# Designing a minibinder for a YolD-like protein

The target is a YolD-like family protein from Bacillales.

Target sequence: MQKSYTRWHGLFVSEHPSPATDEPIIDPQPLLSASERRDIHEMLAIAFERKCPVFIQSWQDRHFHYHRGTIRQIDEEQEILIYLDPFGEWPLSLNTITSVHMLE

Starting binder: MFFKFFFFLDYLEKKLRNYLREQMRFLYKMYKSQKNEGDDDPPESFHTAYKDVRRDVREKLRAFLDKEFKKKKK

This is the structural model for those sequences.
């Protein structure tokens, strides 16, 4: 049985009101276990092999980032993934990825 | 030259609109699948994701435009 997704982060963050100040809301930093990271790498490899489009969530600079496209290259030594979307090819650091979904 | 730029901007606008729509449709689907029964949409968390997606697209557009401007410089 193949997994088509990993756990999403940040969508069920507490909605409690901010303090009286107008502080910006910052997404919580996700904590990934070693097994979760392994699942992400495995799913990326499968999606690359099958040329299946993916939807990827990453965490960088205190924000989530969202990527949608087809994996062109996985470089394990550099820890970089290259994906193609309508705007071109983009690098994405593997260690910033927090969630992956294969789009059928 | 000026007409090429306008046509290029129109093309980019269509690509941006379609990309944003697909991103937000998927995020909304994921949000609904994680939401427990009975909860209202928490507009703050979805709004934050929308802002993050817009920012990512702007950065990609900026990078794309920078490349195009270098091409025009012979």
């Amino acid at each position: 049985m193949q997994k088509s997704y990993t756990r999403w982060h940040g969508l069920f963050v507490s909605e409690h009101p901010s303090p009286a100040t107008d502080e910006p809301i910052i997404d919580p930093q996700p904590l990934l276990s070693a097994s979760e990271r392994r699942d992400i790498h495995e799913m990326l490899a499968i999606a690359f092999e099958r040329k299946c489009p993916v939807f990827i969530q990453s965490w960088q600079d205190r924000h989530f980032h969202y990527h949608r496209g087809t994996i062109r290259q996985i470089d394990e030594e550099q820890e970089i993934l290259i994906y193609l979307d309508p705007f071109g090819e983009w690098p994405l650091s593997l260690n910033t990825i927090t969630s992956v979904h294969m789009l059928e | 030259m000026f007409f090429k730029f306008f046509f290029f901007l129109d093309y980019l606008e269509k690509k941006l609109r379609n990309y944003l729509r697909e991103q937000m449709r998927f995020l909304y689907k994921m949000y609904k699948s994680q939401k427990n029964e009975g909860d209202d949409d928490p507009p703050e968390s979805f709004h934050t994701a929308y802002k993050d997606v817009r920012r990512d697209v702007r950065e990609k557009l900026r990078a794309f435009l920078d490349k195009e401007f270098k091409k025009k410089k012979k």

Every structure and binding outcome here is a computational prediction, not a measurement.

## 1. L27R and D56V

In the binder's first helix, L27 packs against target F55 and Y66. In its second, D56 hydrogen-bonds to target H65 and the Y66 backbone. Given both edits, the design is expected to bind far more weakly than the starting design, our initial reference. No reliable binding arrangement emerges. Placing a charge against aromatic rings and removing hydrogen bonds could each be responsible.

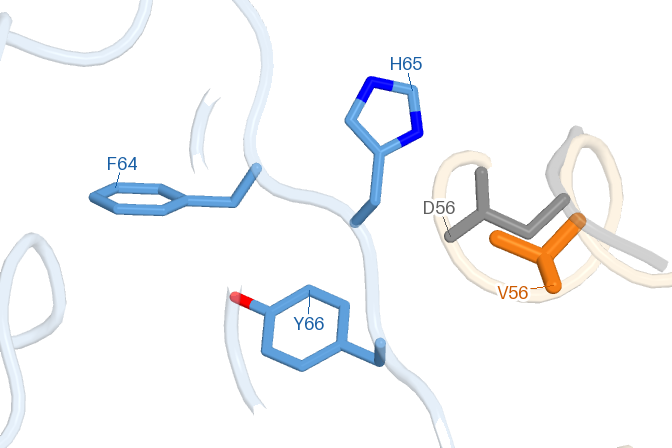
D56V, overlaid on the reference pose near target F64, H65 and Y66, with the old side chain gray, the new one orange and target residues blue. Dashes in these pictures mark polar contacts in a single prediction; some don't hold up in repeat predictions, and the text doesn't count them.

## 2. M30Q

Binder M30, in the first helix, lies against target W8 and H101. The edit is predicted to be binding-neutral, so the reference stays. Glutamine only grazes H101, and binder Q34 also loses W8, suggesting that these contacts contribute little here.

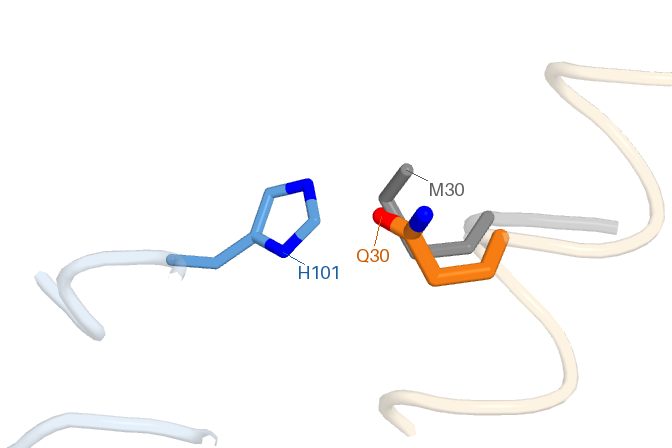
M30Q beside target H101.

## 3. Y19F and A63I

Binder Y19, in the first helix, packs against target R68, P86 and F87 and hydrogen-bonds to the R68 backbone. Binder A63, in the second, touches target W90. Against the reference, this design wins on predicted affinity, and both edits carry forward.

F19 gives up the hydrogen bond but keeps the packing and adds target D85, while I63 offers W90 a larger nonpolar surface. Either edit could supply the gain.

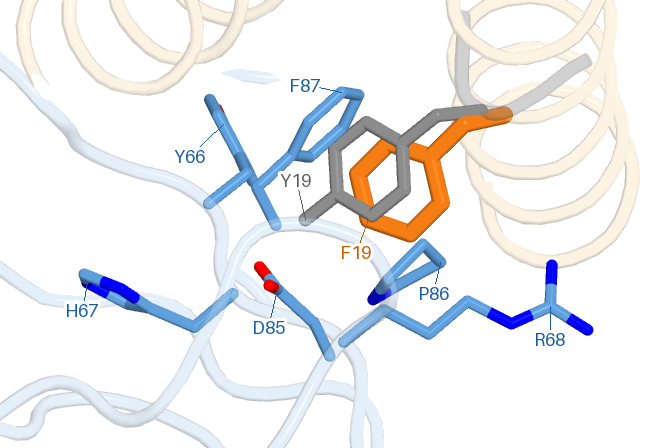
Y19F among target R68, D85, P86 and F87.

## 4. D56A

Binder D56 rests on target H65 and hydrogen-bonds to it and to the Y66 backbone. Given D56A, the design is expected to fall far short of the reference. The model finds no convincing placement for the binder. Alanine's side chain cannot form hydrogen bonds, so the aspartate probably anchors the second helix to this target strand.

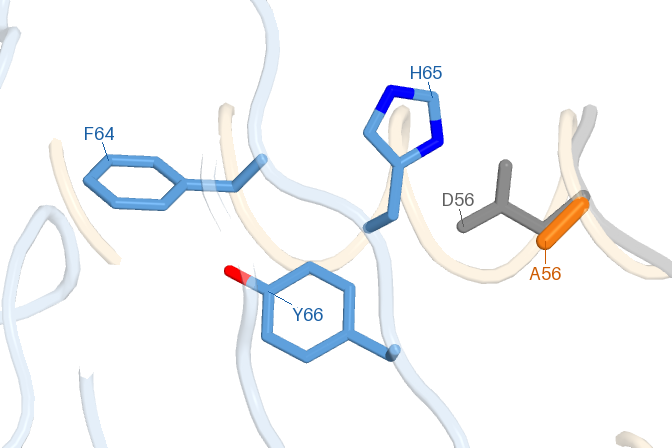
D56A, overlaid on the reference pose near target H65 and Y66.

## 5. L27Y and F46I

Binder L27 contacts target L11, F55 and Y66, while binder F46, in the second helix, just brushes L11. The pair is a large predicted loss for binding, and the docking becomes uncertain. Tyrosine may crowd the leucine's site, or removing F46's ring may disturb the binder's own packing.

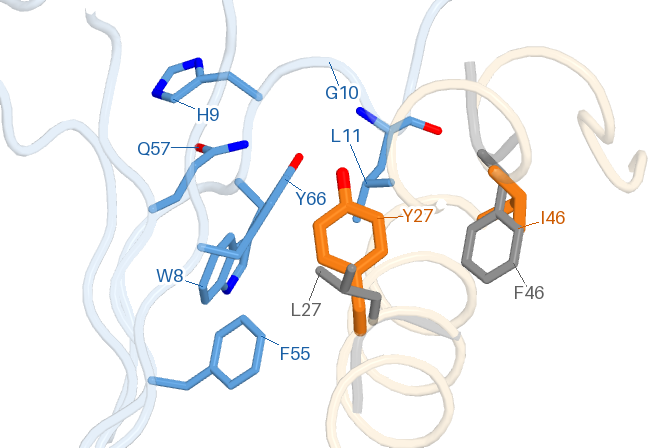
L27Y and F46I, overlaid on the reference pose near target L11, F55 and Y66.

## 6. F26Q

Binder F26, in the first helix, spans target W8, F55, H101 and L103. Against the reference, F26Q loses on modelled affinity. Glutamine retains only F55 and L103, and the salt bridge from binder E22 to target R68 disappears. A polar amide may suit these nonpolar neighbors poorly, though the contacts alone do not establish the cause.

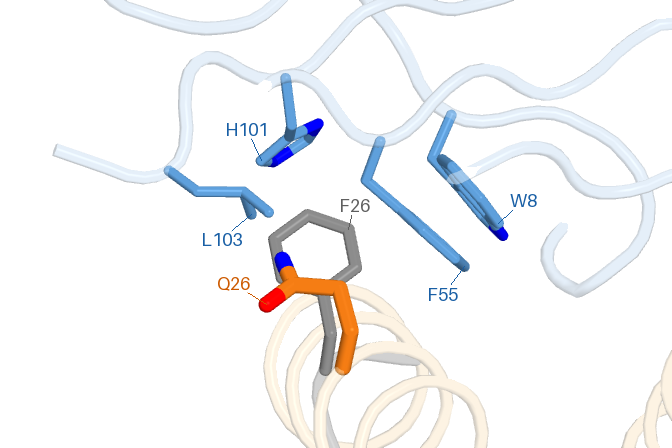
F26Q with target W8, F55, H101 and L103.

## 7. F26I and S45E

The same F26 is edited together with binder loop residue S45, which hydrogen-bonds to the backbone of target G10 and L11. Given both edits, the design is expected to bind less well than the reference. The binder shifts, I26 keeps only target F55 and L103, and E45 finds no lasting partner. The cost cannot be assigned to one edit.

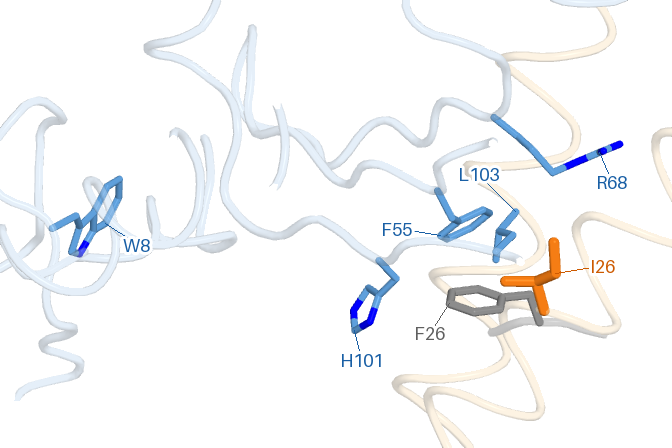
F26I with target W8, F55, H101 and L103.

## 8. F26L and D56S

These edits replace the binder ring that reaches from target W8 to L103 and the aspartate that holds target H65 and Y66. Together they are a predicted loss for binding. L26 touches only target F55 and L103, while S56 lets go of H65 but keeps the Y66 backbone hydrogen bond. That bond may explain why a defined complex survives with serine but not alanine, although the leucine complicates the comparison.

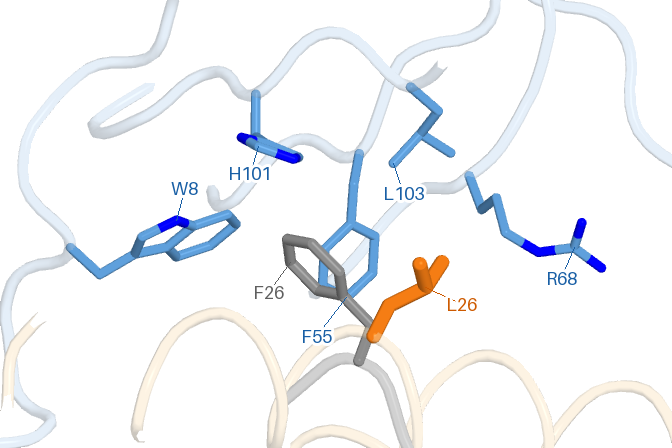
F26L with target W8, F55, H101 and L103.

## 9. F26A

Binder F26, still against target W8, F55, H101 and L103, is now cut back to a methyl group. Against the reference, the design wins on predicted affinity, and F26A carries forward.

Alanine keeps just F55 and L103, as glutamine, isoleucine and leucine do, so losing W8 and H101 cannot alone explain those results. The binder repositions: its K15 gains a hydrogen bond to the target P86 backbone, and its Q23 gains one to target R68. A very small side chain may let the helix settle more favorably.

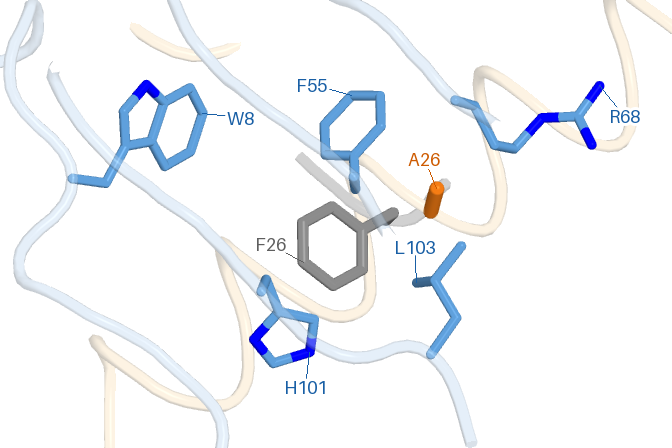
F26A with target W8, F55, R68, H101 and L103.

## 10. M30I

Binder M30 now packs against target W8 and F55. Given M30I, the design is expected to fall short of the reference, which stays. Isoleucine keeps both partners and adds target H101, but the pose moves and binder L27, Y31 and A49 leave W8. Branching near the backbone may fit less well than the flexible chains of methionine or glutamine.

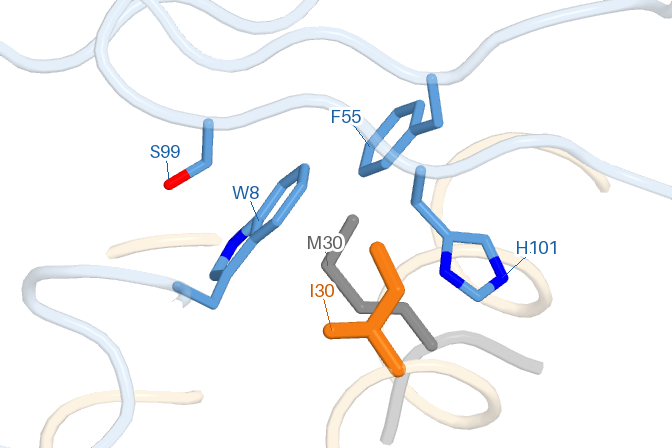
M30I with target W8, F55 and H101.

## 11. D52E

Binder D52, in the second helix, sits against target Y66. The edit is computed to be binding-neutral and is not kept. In a shifted pose, the longer glutamate also reaches target F64 but approaches the negative charge of target D27. Added packing and repulsion may cancel.

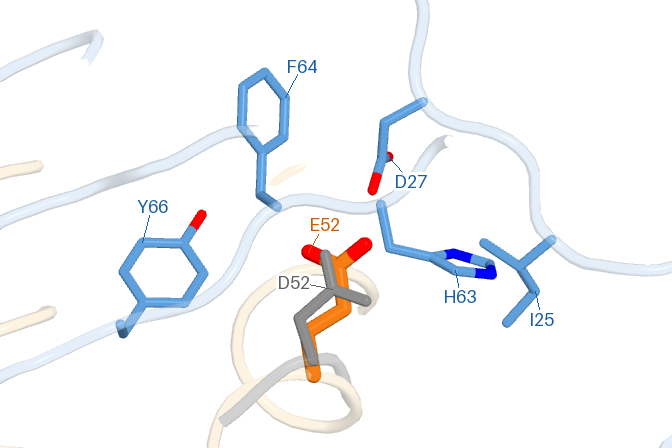
D52E near target D27, F64 and Y66.

## 12. L61M

Binder L61, in the second helix, makes only glancing contact with target F87. Against the reference, L61M ties on predicted affinity and is set aside. Methionine packs more fully on F87, but the binder moves and loses contacts with target W8, apparently leaving no net benefit.

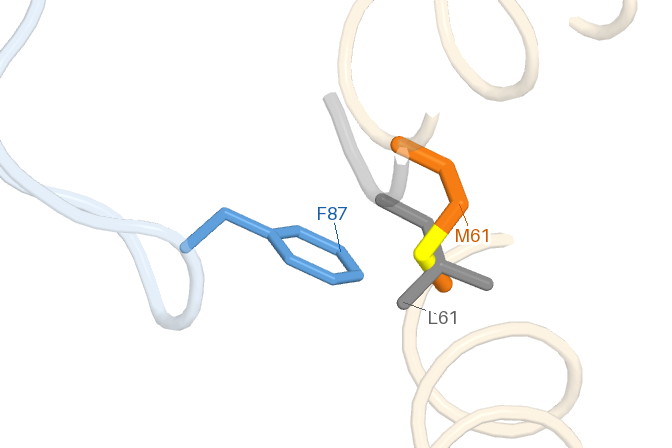
L61M beside target F87.

## 13. D41E

Binder D41 lies in the loop, without a stable target partner. Given D41E, the design is expected to equal the reference in binding, so the reference stays. Glutamate keeps the charge and likewise finds no partner. The pose again slides away from target W8, suggesting that contacts there are dispensable.

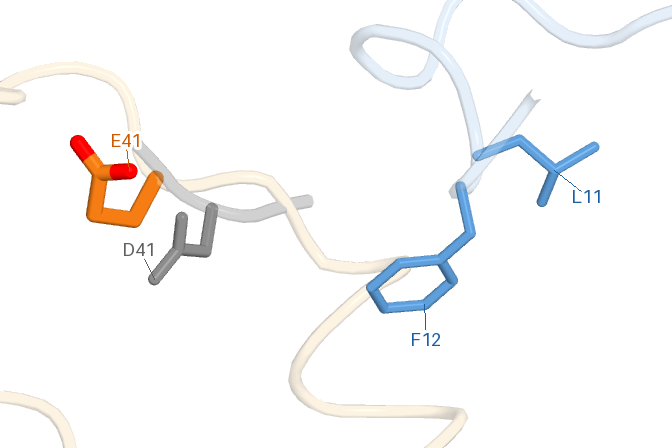
D41E with target L11 and F12.

## 14. F19H

Binder F19 packs against target R68, D85, P86 and F87. The edit is a large predicted loss for binding. In a shifted pose, histidine hydrogen-bonds to R68 and still touches the other residues. Its smaller, more polar ring probably covers the proline and phenylalanine less effectively than a six-membered ring does, and the new bond does not compensate.

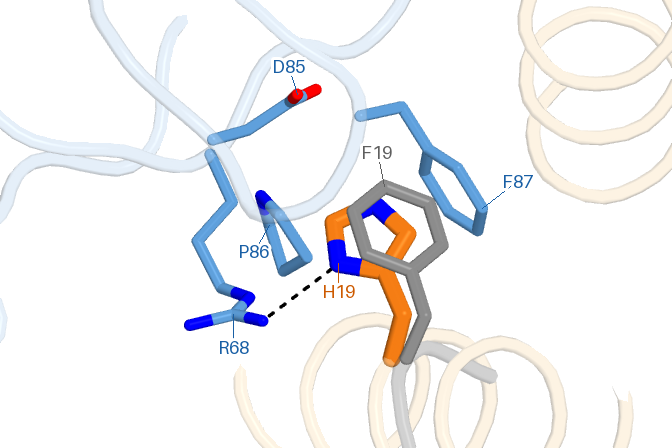
F19H among target R68, D85, P86 and F87.

## 15. Q34W

Binder Q34, in the first helix, touches target W8. Against the reference, Q34W wins on predicted affinity and carries forward.

The tryptophan itself only skims target Q57 and S99. The binder moves away from W8, its loop residues P43 and E44 settle on target F64, and E44 hydrogen-bonds to target Y66. The benefit is therefore probably indirect, arising from the new placement.

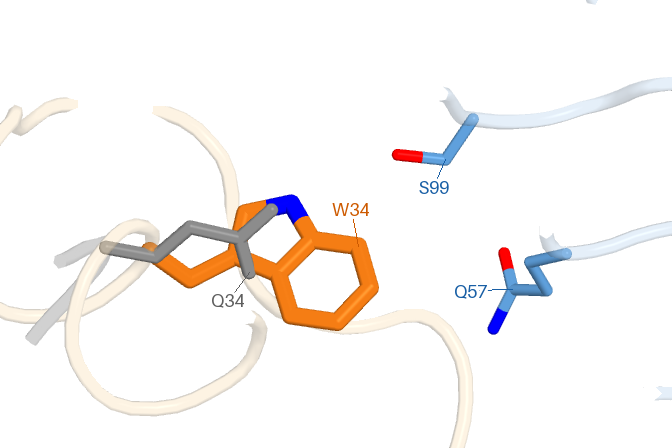
Q34W near target Q57 and S99.

## 16. Q23S and L61M

Binder Q23, in the first helix, packs against and hydrogen-bonds to target R68, while binder L61 grazes target F87. Given both edits, the design is expected to fall far short of the reference. The pose shifts, M61 packs on F87, and the short serine loses the hydrogen bond and hardly reaches R68. Q23S is the likelier cause, since L61M alone is neutral, albeit on an earlier reference.

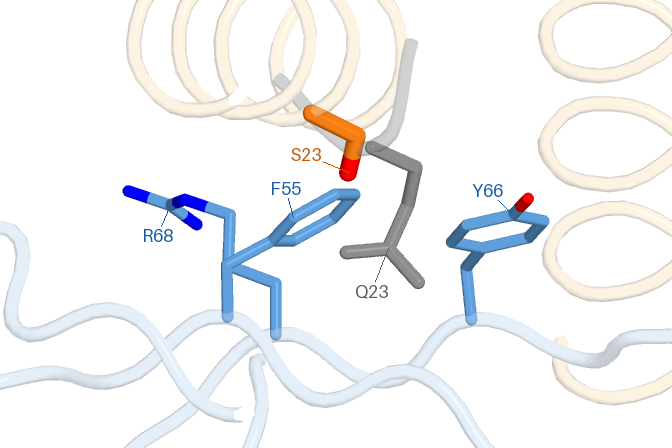
Q23S with target F55, Y66 and R68.

## What the predictions favor

The best design carries Y19F, F26A, Q34W and A63I. It has a confidently modelled interface and is predicted to bind far better than the starting design.

Final binder: MFFKFFFFLDYLEKKLRNFLREQMRALYKMYKSWKNEGDDDPPESFHTAYKDVRRDVREKLRIFLDKEFKKKKK

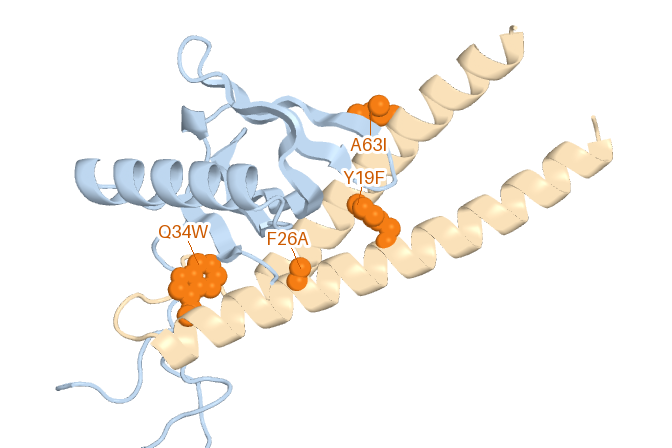
The final complex, with the target pale blue, the binder pale orange and side chains that differ from the start as orange spheres.

On the binder's first helix, the predictions favor phenylalanine at 19 against target P86 and F87, a glutamine at 23 long enough to hydrogen-bond to target R68, and a small alanine at 26 beside target F55 and L103. Position 30 seems to prefer an unbranched chain, and tryptophan at 34 appears to help by bringing the binder's loop onto target F64 and Y66. Leucine at 27, against target F55 and Y66, is worth keeping, although its replacements appear only alongside other edits.

On the second helix, the predictions favor aspartate at 56, hydrogen-bonded to target H65 and the Y66 backbone. Binder K60 forms a salt bridge with target D85 and a hydrogen bond with target Y83, though its importance is untested. A nonpolar residue at binder 63 meets target W90.

The models discourage removing the hydrogen bonding at binder 56, shortening 23, placing histidine at 19, using medium-sized side chains at 26 and branching at 30. They give little reason to chase contacts with target W8, or to count on a new contact without checking how the whole binder moves.